Q: What is the target, and where is its site?

A: It is YALI0D11125p, a Yarrowia protein, or possibly one domain of it. The binder is a nanobody facing a patch of short helices and loops. Every structure and binding effect here is predicted rather than measured.

Q: The target's sequence is: MSFPTTPRINSGLLGDFYGKTVRIIGKVESQDGEIVNLDANGPVKVKSDGSDYVVGHFYEVVGKVEGSDQIVGLTATDFGENINPEQVKKLVGYCQKFPSVFGEA

The starting nanobody, numbered sequentially like the target, is: QVQLVESGGGLVQAGGSLRLSCGASGTISRISAVGWYRQASGKQRELVASIYRNGGTEYADSVKGRFTISRDNAKNTVYLQMNSLKPEDTAVYYCKADERSYGGAEDYWGQGTQVTVSS

How do they meet?

A: The binder's CDR2 lies against target G15, D16 and Y18, and its CDR3 reaches target G12, N41, P43, S68 and K89. CDR1 and some framework residues rest on target F102.

Q: The first mutant is E58Y, in the binder's CDR2, where the glutamate grazes target Y18 and E66. Does it improve binding?

A: No, a large regression is predicted. The mutant has no reliable placement, and such light original contacts don't explain why.

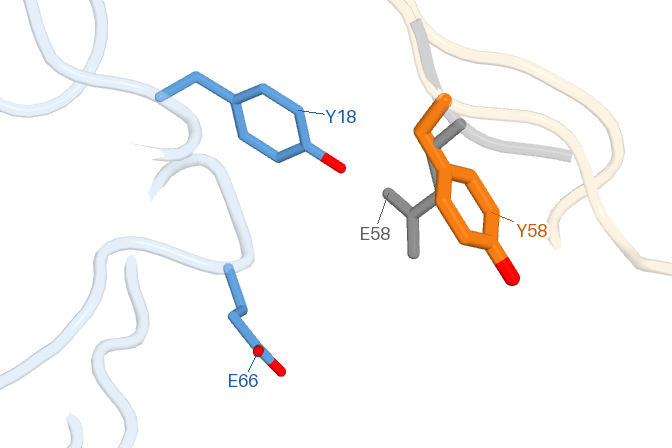
E58Y near target Y18 and E66, with the old side chain gray, the new one orange and target residues blue. In every panel, a dashed line is a polar contact in that particular model; the text counts only contacts that most of the models share.

Q: Binder Y52 rests against target Y18, G67 and S68, while I51 brushes target V101, and G56 and E58 skim target Y18. What's the verdict on I51Y/Y52I/G56F/E58Y?

A: Unfavourable, with much weaker predicted binding. No dependable complex emerges. Losing the ring at 52 may matter, but the four mutations can't be separated.

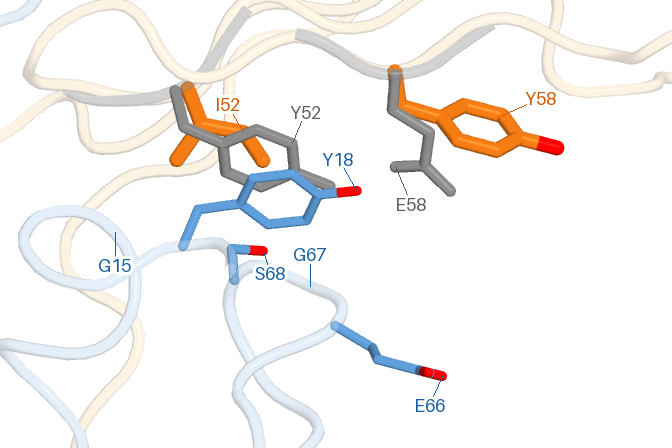
Y52I and E58Y, overlaid on the earlier pose, near target Y18, E66, G67 and S68.

Q: Binder R53 and N54 both form backbone hydrogen bonds with target G15. R53 also makes a salt bridge with target D16, and N54 bonds to target Y18's backbone. Is R53L/N54F affinity-enhancing, affinity-reducing or affinity-neutral?

A: Strongly affinity-reducing in the prediction, with an uncertain pose. Hydrophobic side chains probably suit this patch poorly, since they can neither pair with a charge nor donate hydrogen bonds.

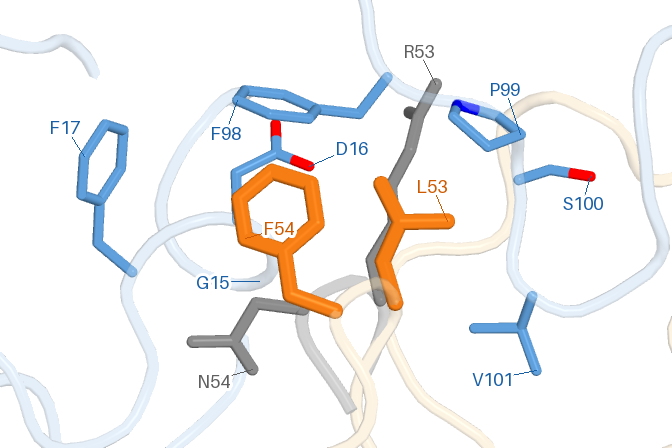
R53L/N54F, overlaid on the earlier pose, near target G15, D16 and F17.

Q: R30Y/Y52W replaces a CDR1 arginine with no lasting contact and the tyrosine on target Y18, G67 and S68. Stronger binder, weaker binder or no change?

A: A weaker binder, as modelled, and its position is unresolved. Tryptophan may be too bulky there, though R30Y could also contribute.

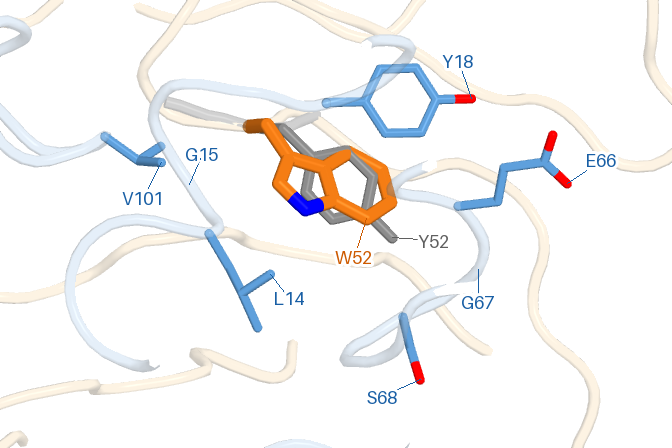
Y52W beside target Y18, G67 and S68.

Q: Y52M/R53M/N54F/Y102L replaces those three CDR2 contact residues and CDR3's Y102, which lies on target N41 and hydrogen-bonds to target K89. Is it an improvement?

A: No, predicted binding falls steeply, with no trustworthy pose. Removing so many polar groups together is a plausible cause.

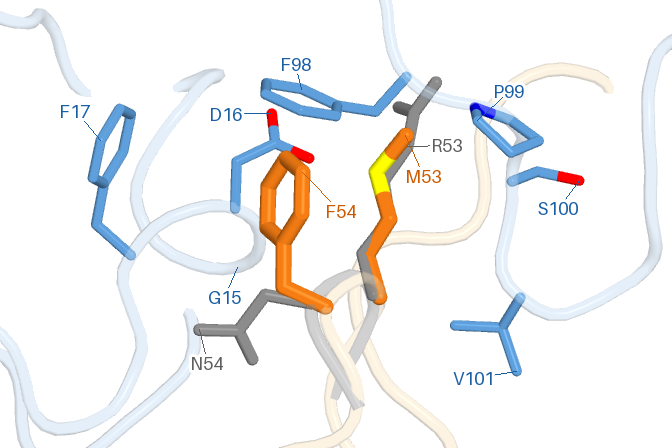
R53M and N54F, overlaid on the earlier pose, near target G15, D16 and F17.

Q: In the binder, R30 is free, I31 rests on target F102, A33 grazes target S68 and V101, and N54 bonds to target G15 and Y18. What's the verdict on R30S/I31L/A33S/N54A?

A: Very unfavourable for predicted binding, and the docking is uncertain. N54A is a suspect, since alanine has no amide to offer the target's backbone, but it isn't tested alone.

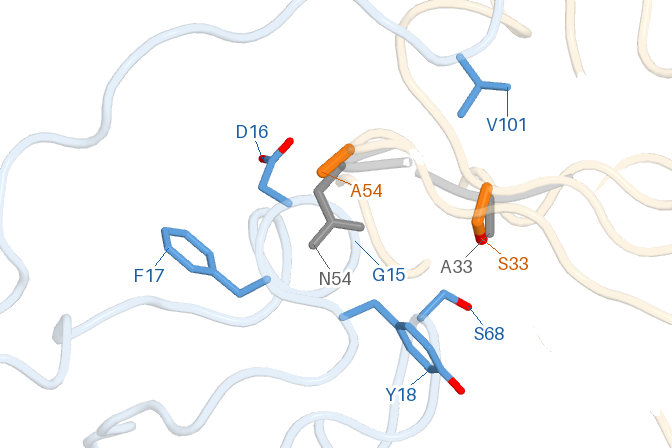
N54A and A33S, overlaid on the earlier pose, near target G15, D16, Y18 and S68.

Q: Binder T57, in CDR2, only brushes target Y18. How would you categorise T57L?

A: Predicted to be affinity-enhancing, so it becomes the best design so far. The leucine is just as peripheral. Elsewhere, binder I31 gains a backbone hydrogen bond to target S100 and binder R71 meets target V101, while binder R53 loses its backbone bond with target G15 and its packing on target D16. The benefit seems indirect.

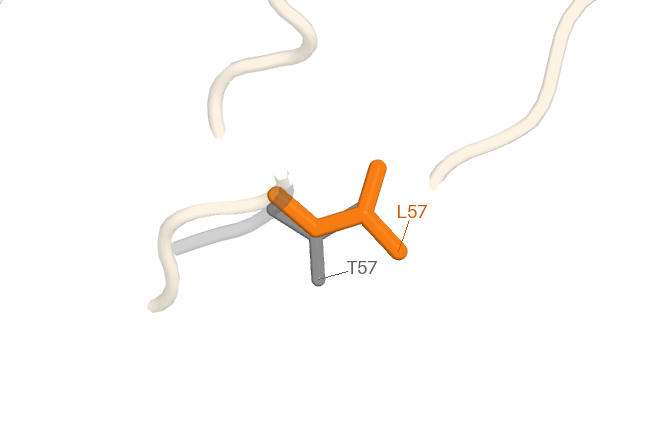
T57L, with no target residue close enough to draw.

Q: Building on T57L, binder S32 skims target G15 and V101, and binder G103 pairs backbones with target N41. Which bin does S32R/G103Y fall into?

A: A much weaker binder by prediction, lacking a credible pose. Large side chains may crowd places where small residues let the loops approach closely.

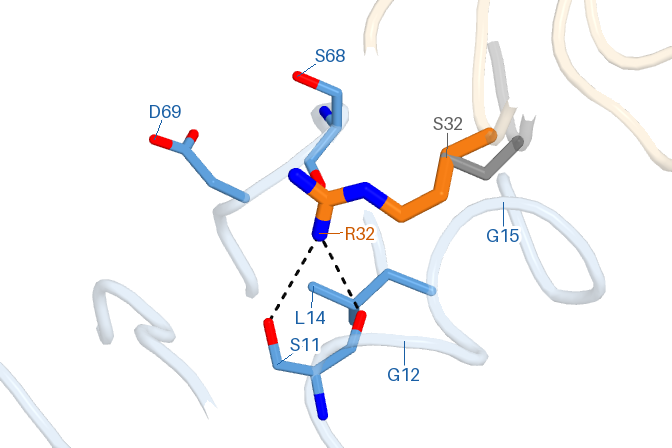
S32R near target S11, G12, G15, S68 and D69.

Q: Binder V34 sits on target V101 and F102, and E58 now rests on target Y18. Binder S101 grazes target G12 and N41, and binder Y102 lies against target N41. Does V34M/E58Y/S101T/Y102D improve binding?

A: Yes, an improvement is predicted, and all four are carried forward. Binder D102 hydrogen-bonds to target N41 and forms a salt bridge with target K89, while M34, Y58 and T101 make little or no contact. The pose shifts: binder L4 and A24 leave target F102, binder R30 reaches target G12 and D16, and binder S32 bonds to target G15's backbone. The new charge pair is an attractive explanation, though nothing isolates it. E58Y, harmful alone earlier, is tolerated in this setting.

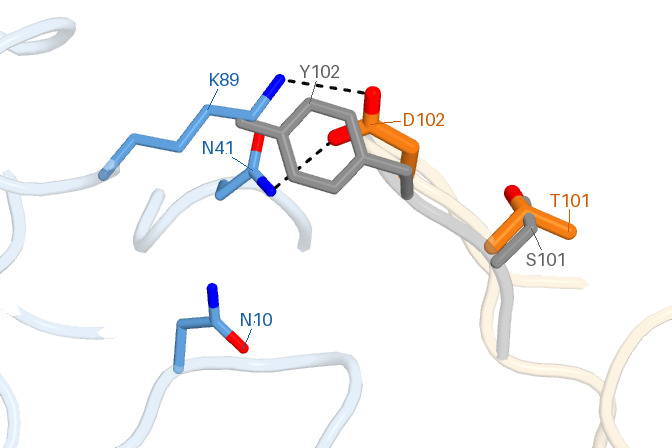
Y102D and S101T near target N10, N41 and K89.

Q: Binder R100, in CDR3, now hydrogen-bonds to target S11 and the backbones of target P43 and S68, and lies against target G12 and D69. What's the verdict on R100I?

A: Unfavourable, with far weaker computed binding and no settled pose. Arginine's long reach and branching hydrogen bonds probably tie these separate target segments together, which isoleucine cannot do.

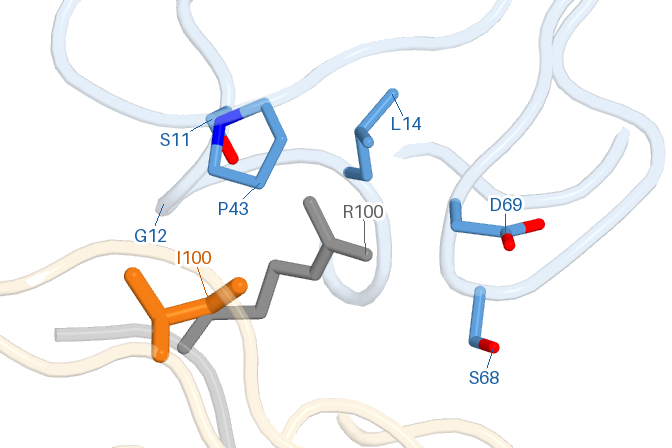
R100I, overlaid on the earlier pose, near target S11, G12, P43, S68 and D69.

Q: Binder Y52 still covers target Y18, G67 and S68, and binder A105 rests on target P43. How do you classify Y52L/A105I?

A: Sharply affinity-reducing in the model, which can't place it reliably. Leucine may miss the ring's flat packing, or isoleucine may crowd the proline.

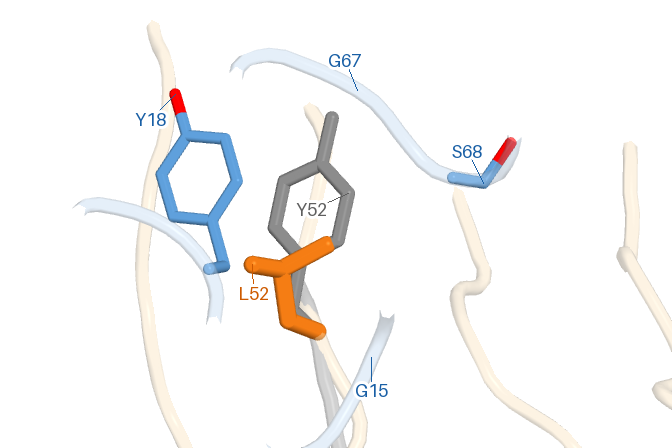
Y52L, overlaid on the earlier pose, near target Y18, G67 and S68.

Q: Binder R30 now bonds to target G12's backbone and forms a salt bridge with target D16, while I31 has no persistent contact. Is R30S/I31L stronger, weaker or unchanged?

A: A stronger binder, as predicted, and now the best design so far. Neither new residue holds the target. Binder R53 takes up the bond to target G12, though it packs less on target D16. Binder R100 settles against target S11, and binder G103 adds a bond to target N41. Perhaps the two CDR arginines, R30 and R53, were competing for one patch. The pair's earlier failure came with A33S and N54A, on a different background.

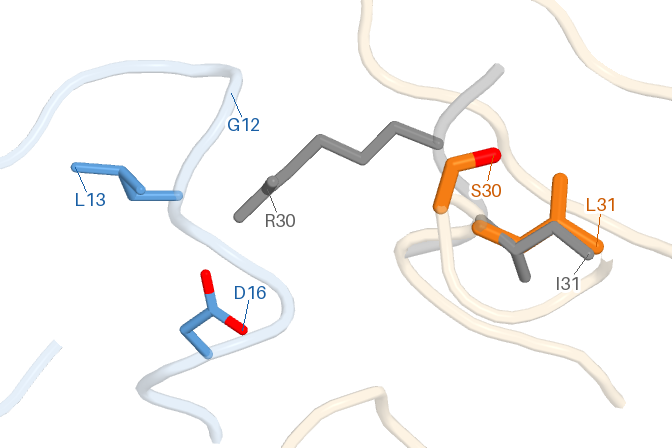
R30S/I31L near target G12, L13 and D16.

Q: Binder G103 now holds target N41 through backbone hydrogen bonds. Does G103K improve on that design?

A: No, it is a large predicted regression. The lysine finds no stable contact, binder D102 loses its bond to target N41, and binder R100 stops packing on target S11. Glycine probably allows a backbone shape or close approach that a side chain prevents.

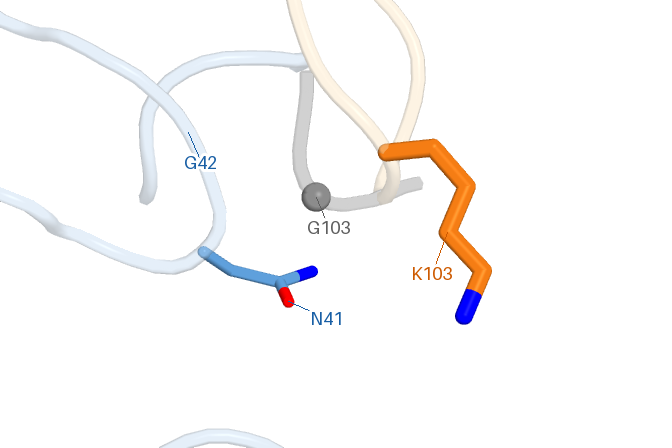
G103K beside target N41 and G42.

Q: Binder L31 makes no regular contact, and binder T101 just brushes target N41. What's the verdict on L31F/T101A?

A: Unfavourable: expected binding is much weaker. Neither replacement engages the target, and binder R100's packing on target S11 goes, as does one bond from binder G103 to target N41. Either mutation might disturb the loops' shape.

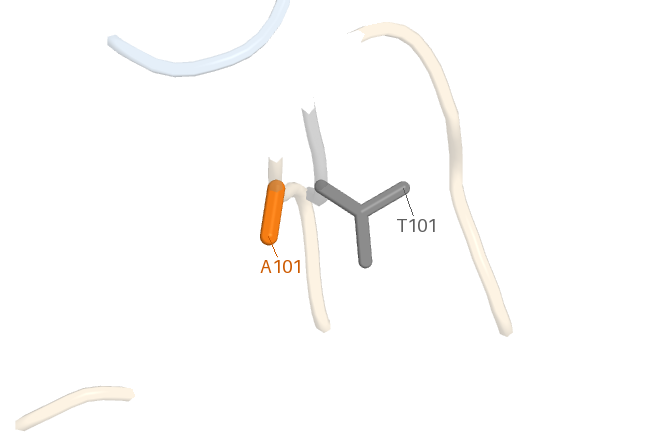
T101A, with no target residue close enough to draw.

Q: Binder D98 hydrogen-bonds to target S68, beside R100's network with target S11, P43 and S68. Which category fits D98N/R100K?

A: Strongly affinity-reducing by prediction, with the pose left in doubt. Lysine keeps the charge but lacks arginine's broad hydrogen-bonding group, so charge alone may not suffice. Neutralising D98 could also be responsible.

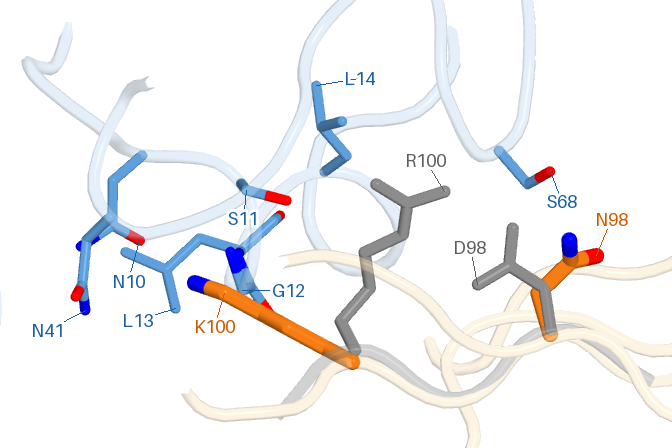
R100K and D98N, overlaid on the earlier pose, near target S11, G12, N41 and S68.

Q: S32Q/Y52L/N54K/R100H alters the serine bonded to target G15, the ring on target Y18, the asparagine bonded to target G15, D16 and Y18, and the arginine spanning target S11 to S68. Which bin?

A: A far weaker binder in the prediction, with no convincing arrangement. Several anchors change together, so none can be singled out.

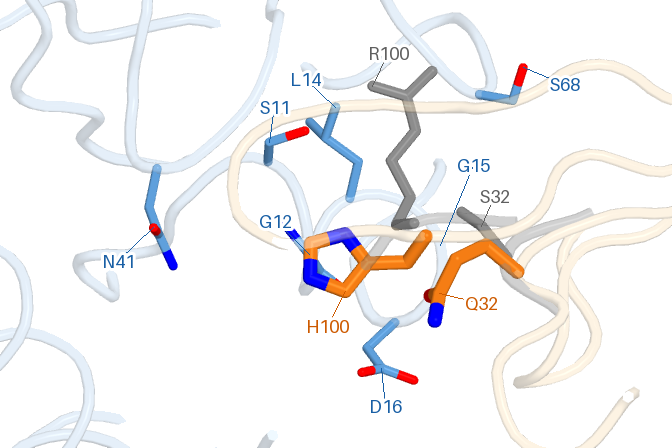
R100H and S32Q, overlaid on the earlier pose, near target S11, G12, G15 and S68.

Q: Binder T101 makes only its glancing contact with target N41. Is T101N an improvement?

A: No, a large regression is computed. Asparagine skims target G12 and N41. Binder R53 regains packing on target D16, but binder S32 loses its bond to target G15 and binder R100 its packing on target S11. Position 101 may help shape CDR3 despite its slight contact.

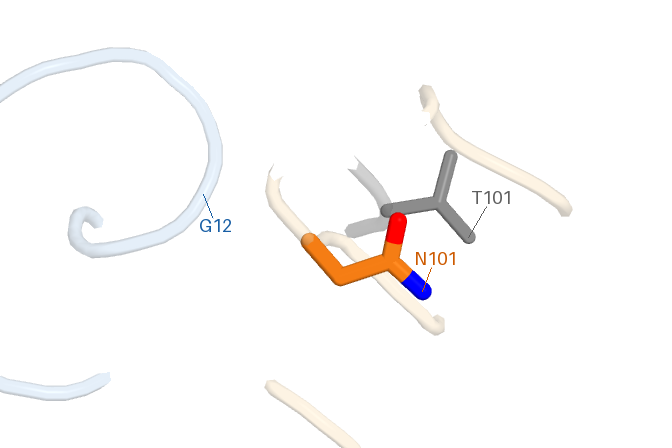
T101N near target G12.

Q: Binder R100 bonds to target S11, P43 and S68, and D102 to target N41 and K89. What's the verdict on R100Y/D102E?

A: Unfavourable, with a steep predicted loss and no dependable pose. Tyrosine is unlikely to reproduce arginine's bonds, and the longer glutamate may overshoot its partners.

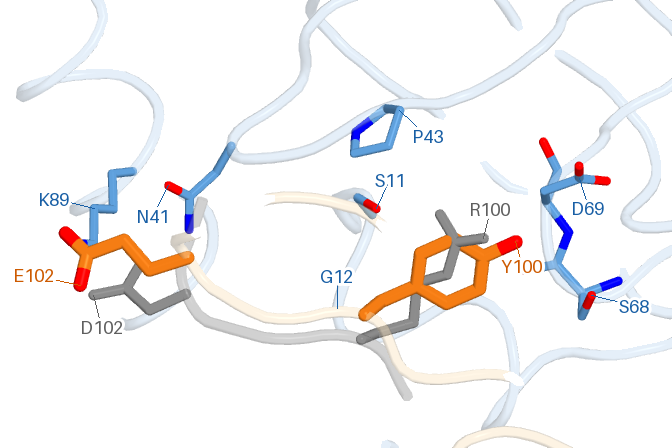
R100Y/D102E, overlaid on the earlier pose, near target S11, N41, P43, S68 and K89.

Q: R100H/G103L replaces that same arginine and the glycine bonded to target N41. How would you categorise it?

A: Heavily affinity-reducing, as modelled, and its placement is unclear. Histidine is probably too short and leucine too bulky, in line with the other substitutions at these positions.

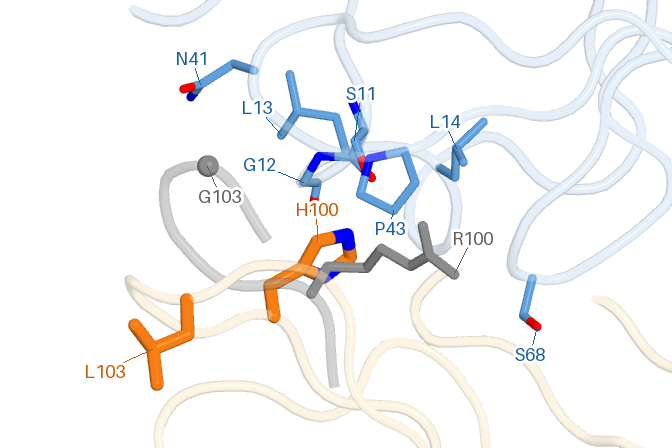
R100H/G103L, overlaid on the earlier pose, near target S11, N41, P43 and S68.

Q: Which design comes out best overall?

A: The one carrying R30S/I31L/V34M/T57L/E58Y/S101T/Y102D. It is predicted to bind far better than the start, with a confidently modelled interface.

Its sequence is: QVQLVESGGGLVQAGGSLRLSCGASGTISSLSAMGWYRQASGKQRELVASIYRNGGLYYADSVKGRFTISRDNAKNTVYLQMNSLKPEDTAVYYCKADERTDGGAEDYWGQGTQVTVSS

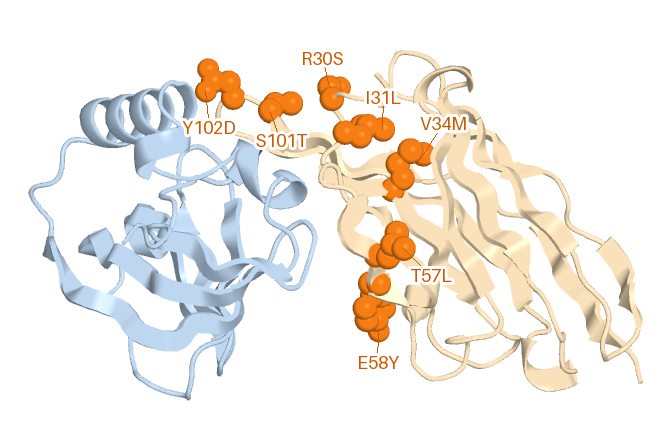
The final complex, with the target pale blue, the binder pale orange and side chains that differ from the start as orange spheres.

Q: What does this target want from a binder?

A: The predictions favour a largely polar interface that makes much use of the target's backbone. In CDR3, they favour arginine at 100 to span target S11, P43 and S68, glycine at 103 against target N41, and threonine over asparagine at 101. The best design also has aspartate at 102 for target N41 and K89, aspartate at 98 for target S68, and a small alanine at 105 on target P43.

In CDR2, it keeps tyrosine at 52 on target Y18, G67 and S68, arginine at 53 for target G12, G15 and D16, and asparagine at 54 for the backbone around target D16. CDR1 adds a small serine at 32 for target G15. Evidence for these comes from combined mutations, so it is less specific than for binder positions 100, 101 and 103.

The predictions argue against hydrophobic replacements for the polar anchors, extra bulk at binder 103, and assuming that a lightly touching position is free to change.